# An antibody Fv against a UPF0223 family protein

The site on this Bacillaceae UPF0223 family protein posed a mixed chemical problem. A helix exposed greasy valine and isoleucine side chains between acidic glutamates, while the neighbouring loop offered aromatic rings, polar side chains and open backbone. A binder had to cover the nonpolar surface without leaving polar groups unpaired.

Target sequence: MSDQVYFPISQNWSTEEVIDVVQFFEVVHQAYMKGASREEIMSAYRAFQQVVPSKSEEKQHFKEYEKQSGEIPFYVVRNAKQAKAGAIIRMN

Starting Fv: VH: QVQLKQSGPGLVQPGGSLSITCTVSGFSLTGGFVHWVRQSPGKGLEWLGVIMTVGIKQYNTPFTSRLSINKDNSKSQVFFKMNSLQSNDTAIYYCARYDQRNGSLFVYWGQGTLVTVSA VL: DIQMTQSPVILSVSPGERVSFSCRASQSVGSYLHWYQQRTNGSPRLLIKYASTLESGIPSRFSGSGSGTDFTLSINSVESEDIADYYCQQSYKIALTFGAGTKLELK

The structures and binding effects described here, however plausible, were computed and not measured. Binder residues are marked HC (heavy chain) or LC (light chain) and numbered sequentially along each chain, not by an antibody scheme; unmarked residues belong to the target. Each design was compared with the parent sequence, meaning the best one up to that point.

## The light-chain loops and CDR-H2

Design 1 changed R to G at HC position 101 and Y to D at LC position 92. The arginine had no steady contact, while the tyrosine lay against S14 and hydrogen-bonded to T15 through its backbone. Under these mutations, predicted binding was worse. No reliable pose emerged, but losing the ring or loosening CDR-H3 with glycine could have been responsible.

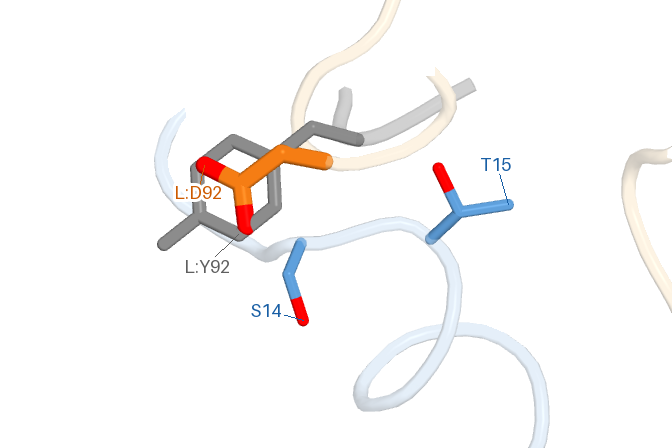
Y to D at LC position 92 near S14 and T15, with the old side chain gray, the new one orange and target residues blue. The close-ups each come from a single predicted structure, whose polar contacts are dashed; the discussion ignores those that don't recur across predictions.

Design 2 changed G to D at HC position 55, which grazed D3 and V5, and Y to S at LC position 32, which packed against and hydrogen-bonded to E16. In this binder, the pair reduced predicted binding. The complex could not be modelled confidently, though serine was probably too short to replace the tyrosine at E16.

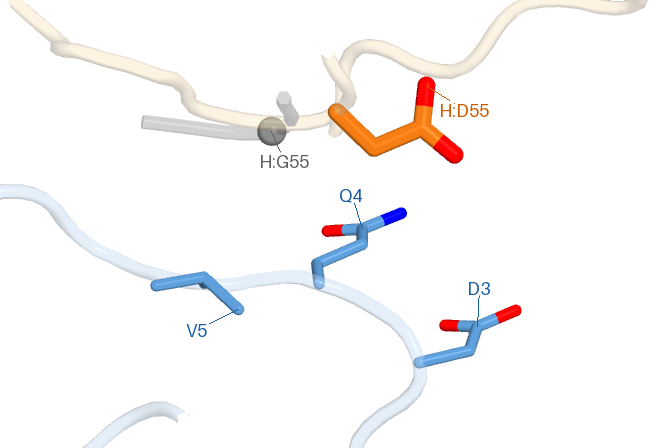
G to D at HC position 55, with D3, Q4 and V5.

Design 3 made three HC mutations: I to R at position 56, K to E at 57 and Y to A at 59. The isoleucine sat on F7, V22 and F25, the lysine skimmed Q4 through F7, and the tyrosine leaned on Y6. With these changes, the binder likely ranked below the parent sequence. Its placement was uncertain, but a charged arginine seemed ill suited to that nonpolar patch.

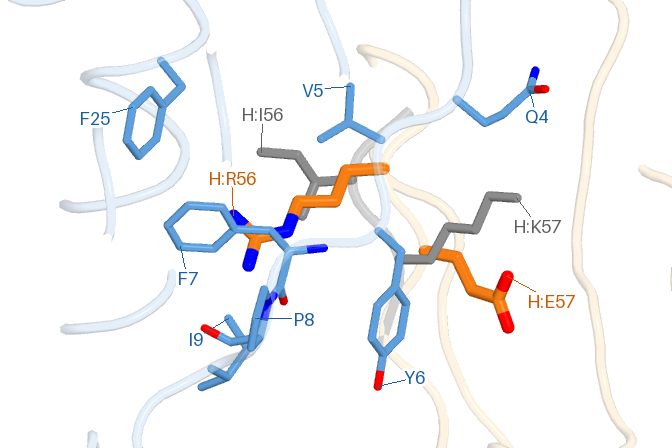
I to R at HC position 56 and K to E at 57, overlaid on the parent pose beside Q4 through I9 and F25.

Design 4 combined G to D at HC position 55, still grazing D3 and V5, with F to I at HC position 106, which had no stable contact. The prediction was that this variant might well bind more tightly than the parent sequence, and both mutations were carried forward. HC D55 and HC N70 packed on Q4, HC I56 formed a backbone hydrogen bond with V5, and HC Q100 bonded to E16. Neither mutation could be credited alone, but the result cast suspicion on the LC serine in design 2.

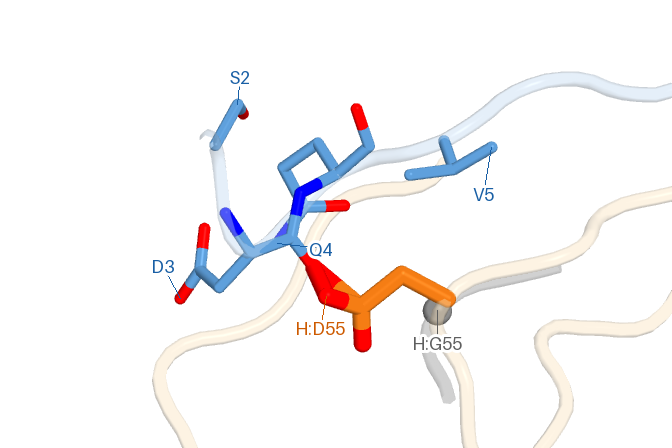
G to D at HC position 55, with S2, D3, Q4 and V5.

## Around HC positions 57 and 58

Design 5 changed M to G at HC position 52, which covered V18 and V22, and K to T at HC position 57, now resting on Q4 and Y6. Under these mutations, computed binding was far worse. There was no dependable pose; removing the methionine plausibly left a gap over the helix.

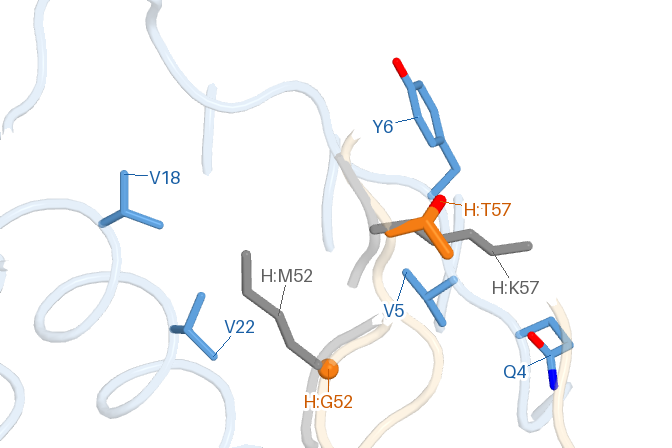
K to T at HC position 57 and M to G at 52, overlaid on the parent pose near Q4, V5, Y6, V18 and V22.

Design 6 changed K to P at HC position 57, against Q4 and Y6, and K to E at LC position 93, which brushed Q11 through T15. Together they sharply reduced predicted binding, and the binder had no well-defined position. Proline may have distorted CDR-H2, or the charge reversal may have been unwelcome near an acidic surface.

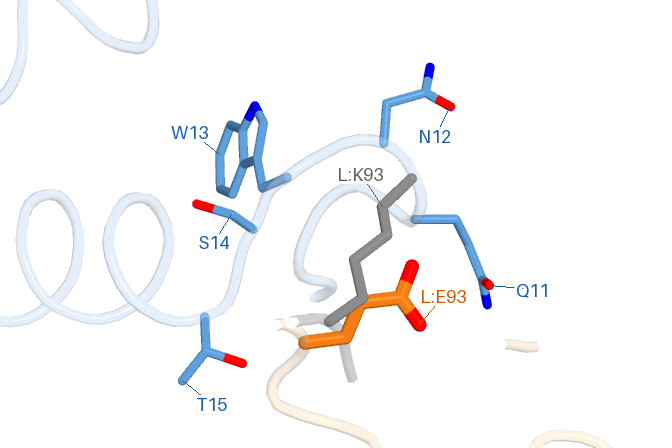
K to E at LC position 93, overlaid on the parent pose beside Q11 through T15.

Design 7 changed K to S at HC position 57, again at Q4 and Y6, and N to H at HC position 102, only just reaching E16. With this pair, the binder likely ranked far below the parent sequence. No trustworthy pose resulted. Designs 5 to 7 all replaced the same lysine, suggesting that it mattered, although none isolated it.

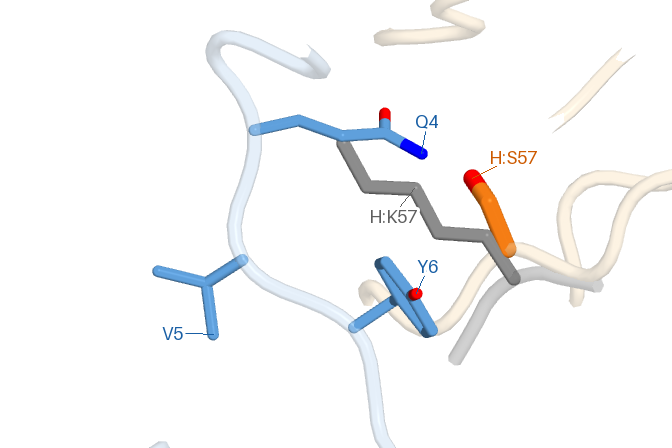
K to S at HC position 57, with Q4, V5 and Y6.

Design 8 changed Q to S at HC position 58, which packed on I9, and L to V at LC position 33, which made no lasting contact. This variant was expected to bind more tightly, and it became the parent sequence. Neither new residue steadily touched the target. The pose shifted, losing the contacts of HC I56 with V5, HC K57 with Y6 and HC N70 with Q4, so the contacts did not explain the gain.

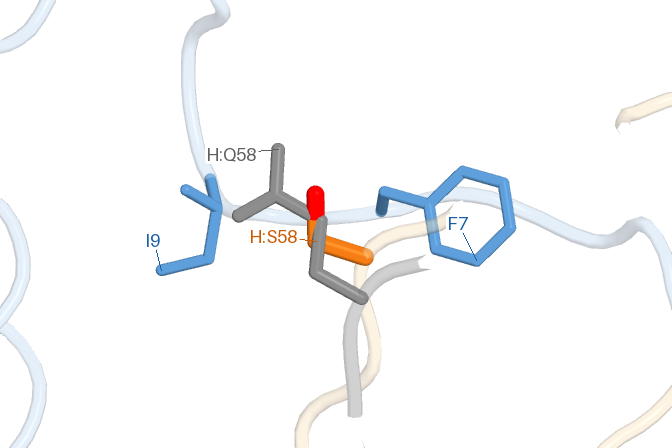
Q to S at HC position 58, with F7 and I9.

## The helix face and its rim

Design 9 changed F to A at HC position 33, S to G at HC position 58 and K to E at LC position 93. The phenylalanine packed on V22, the serine had no steady partner, and the lysine skirted N12 through T15. Under these mutations, predicted binding was much worse, with no convincing pose. Uncovering V22 and repeating the charge reversal of design 6 were both possible causes.

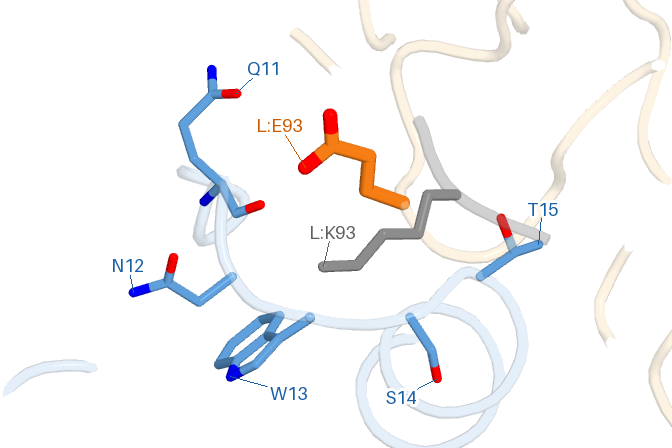
K to E at LC position 93, with Q11 through T15.

Design 10 changed I to R at HC position 56, now on I9, V22 and F25, and Y to F at LC position 92, at S14 and T15. In this binder, the pair greatly reduced computed binding. The pose was unresolved. Phenylalanine preserved the ring, making a charge in the hydrophobic patch the likelier cause, as in design 3.

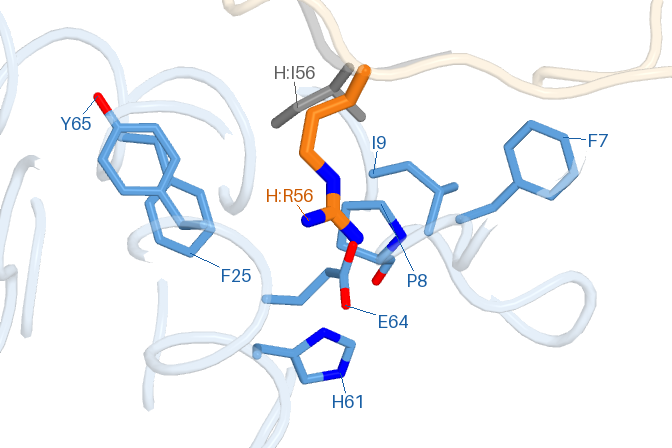
I to R at HC position 56, overlaid on the parent pose among F7, P8, I9, F25, H61, E64 and Y65.

Design 11 changed V to S at HC position 54, K to I at HC position 57 and S to L at LC position 91. The valine packed on F25 and E26, the lysine lightly touched F7 and I9, and the serine's backbone bonded to T15. With these mutations, the binder likely ranked far below the parent sequence. Without a credible pose, lost packing at F25, crowding near T15 and loss of the lysine could not be told apart.

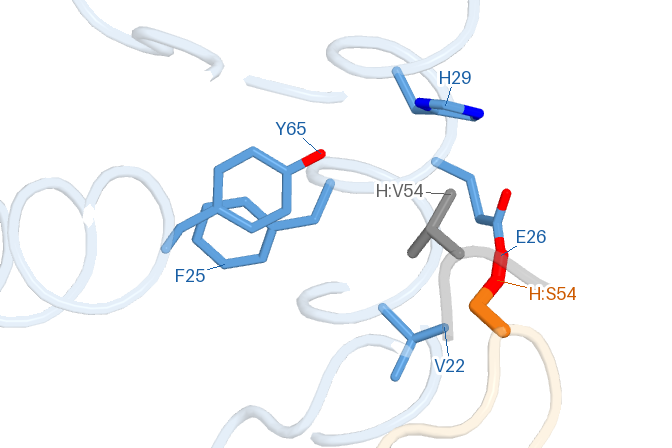
V to S at HC position 54, with V22, F25, E26, H29 and Y65.

Design 12 changed D to L at HC position 55, N to D at HC position 102 and A to S at LC position 95. None of the old residues held a steady contact. In the model, this variant appeared likely to bind more tightly, and all three mutations were kept. The pose moved: HC L55 reached S69 and HC F33 gained I19, while HC T53 left E26 and HC V54 left F25. The added nonpolar packing may have outweighed those losses and the repulsion expected between HC D102 and nearby E16.

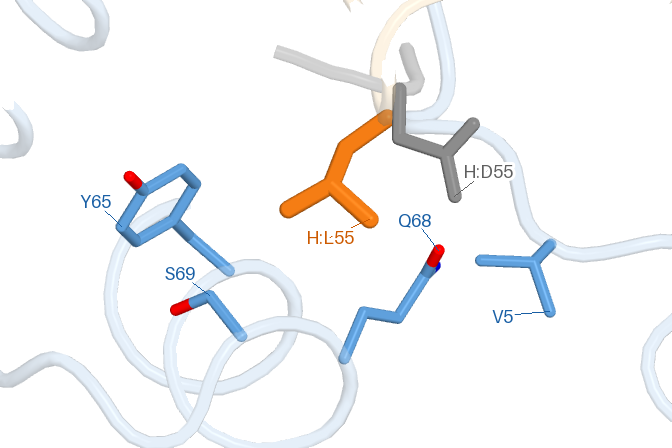
D to L at HC position 55, with V5, Y65, Q68 and S69.

## CDR-L3 and the heavy-chain contacts

Design 13 made three LC mutations: S to N at position 31, Y to D at 92 and K to I at 93. The serine had no regular contact, and the tyrosine held S14 and T15. The lysine now bonded to the backbone of Q11 and N12, and through its own backbone to T15. Under these mutations, predicted binding was far worse. LC N31 found no partner, and LC D92 and LC I93 kept only backbone bonding to T15. HC L55 also lost S69, and HC I56 lost I9. Giving up the ring and the lysine's amine probably weakened the hold on the loop.

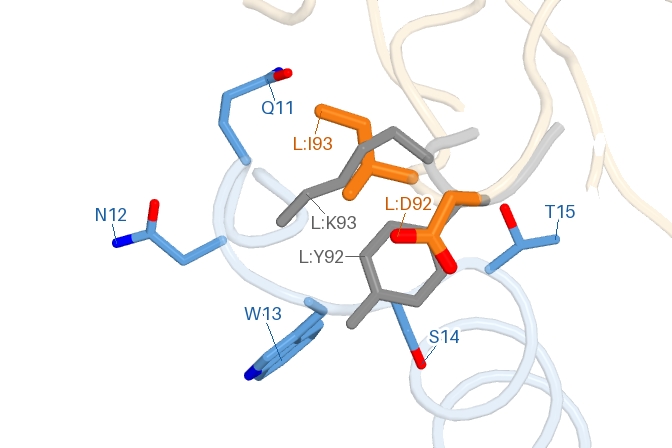
K to I at LC position 93 and Y to D at 92, with Q11 through T15.

Design 14 changed Y to Q at HC position 59, in faint contact with Q4, and Y to D at LC position 92, at S14 and T15. The pair reduced predicted binding. HC Q59 made no stable contact. LC D92 retained the T15 bonds but not the S14 packing, and LC K93 lost Q11, suggesting that the ring helped seat this loop.

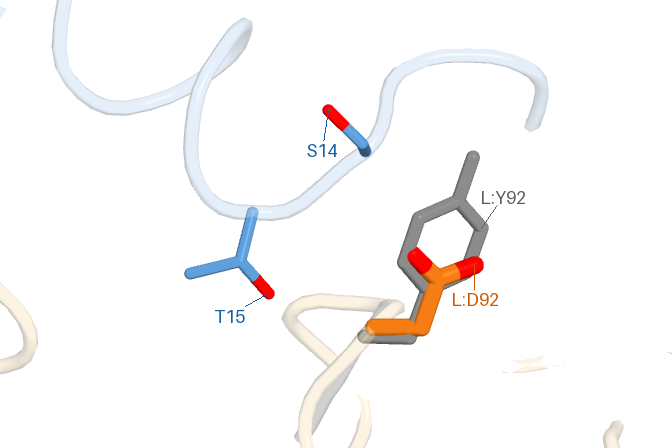
Y to D at LC position 92, with S14 and T15.

Design 15 changed F to W at HC position 33, on I19 and V22, and L to N at HC position 55, on S69. With these mutations, the binder likely ranked far below the parent sequence. HC W33 kept only I19, and HC N55 had no steady contact. The shifted pose let HC T53 and HC V54 engage E26, but separated HC M52 from V22, HC Q100 from E16 and LC K93 from Q11. The bulkier ring may have pushed the binder off V22.

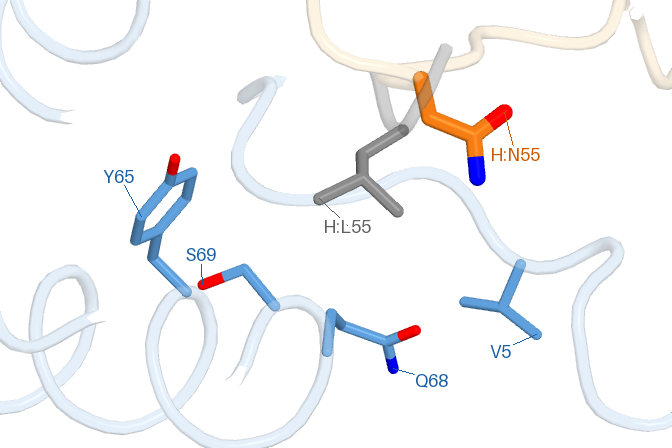
L to N at HC position 55, with V5, Y65, Q68 and S69.

Design 16 changed K to W at HC position 57, Q to M at HC position 100 and Y to L at LC position 92. The lysine grazed V5 through F7, the glutamine bonded to E16, and the tyrosine held S14 and T15. This variant was predicted to bind less tightly than the parent sequence. HC W57 packed on Q4 and Y6 and bonded to the V5 backbone, HC M100 packed on T15, and LC L92 kept the T15 bonds. These apparently did not offset the lost bond to E16, the lost packing on S14 and the departure of HC L55 from S69.

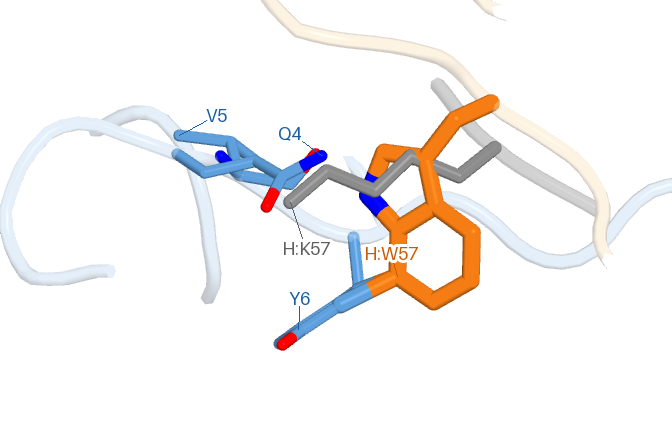
K to W at HC position 57, with Q4, V5 and Y6.

## What the target wanted

Design 12 was the best overall, with a confidently modelled interface and far better predicted binding than the start. It carried L55, S58, D102 and I106 in HC, and V33 and S95 in LC.

Final Fv: VH: QVQLKQSGPGLVQPGGSLSITCTVSGFSLTGGFVHWVRQSPGKGLEWLGVIMTVLIKSYNTPFTSRLSINKDNSKSQVFFKMNSLQSNDTAIYYCARYDQRDGSLIVYWGQGTLVTVSA VL: DIQMTQSPVILSVSPGERVSFSCRASQSVGSYVHWYQQRTNGSPRLLIKYASTLESGIPSRFSGSGSGTDFTLSINSVESEDIADYYCQQSYKISLTFGAGTKLELK

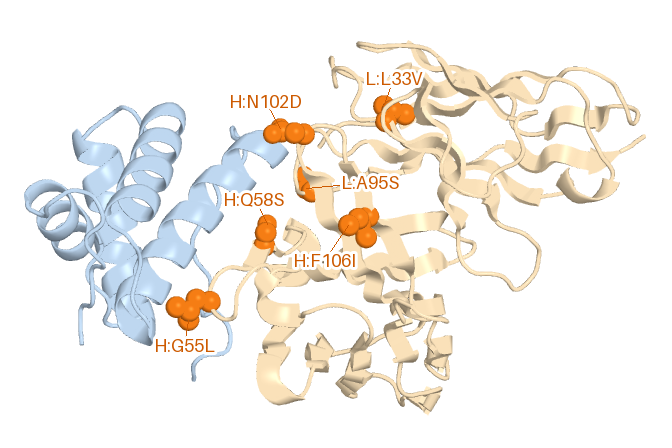
The final complex, with the target pale blue, the binder pale orange and side chains differing from the start as orange spheres.

The predictions favored nonpolar cover for the helix: HC F33 on I19 and V22, HC M52 on V18 and V22, and HC I56 across F7, I9, V22 and F25, with HC L55 reaching S69. They also favored backbone hydrogen bonds from LC positions 91 to 94 to T15, a tyrosine at LC 92 against S14, and a lysine at LC 93 for the Q11 and N12 backbone. E16 was best served by the amide of HC Q100 and the ring of LC Y32, whereas contact with E26 appeared dispensable.

Changes to avoid, on these predictions, included charge at HC 56, shrinking HC 52, resizing HC 33, and replacing HC K57, LC Y92 or LC K93. Every design carried several mutations, so these preferences remained inferences.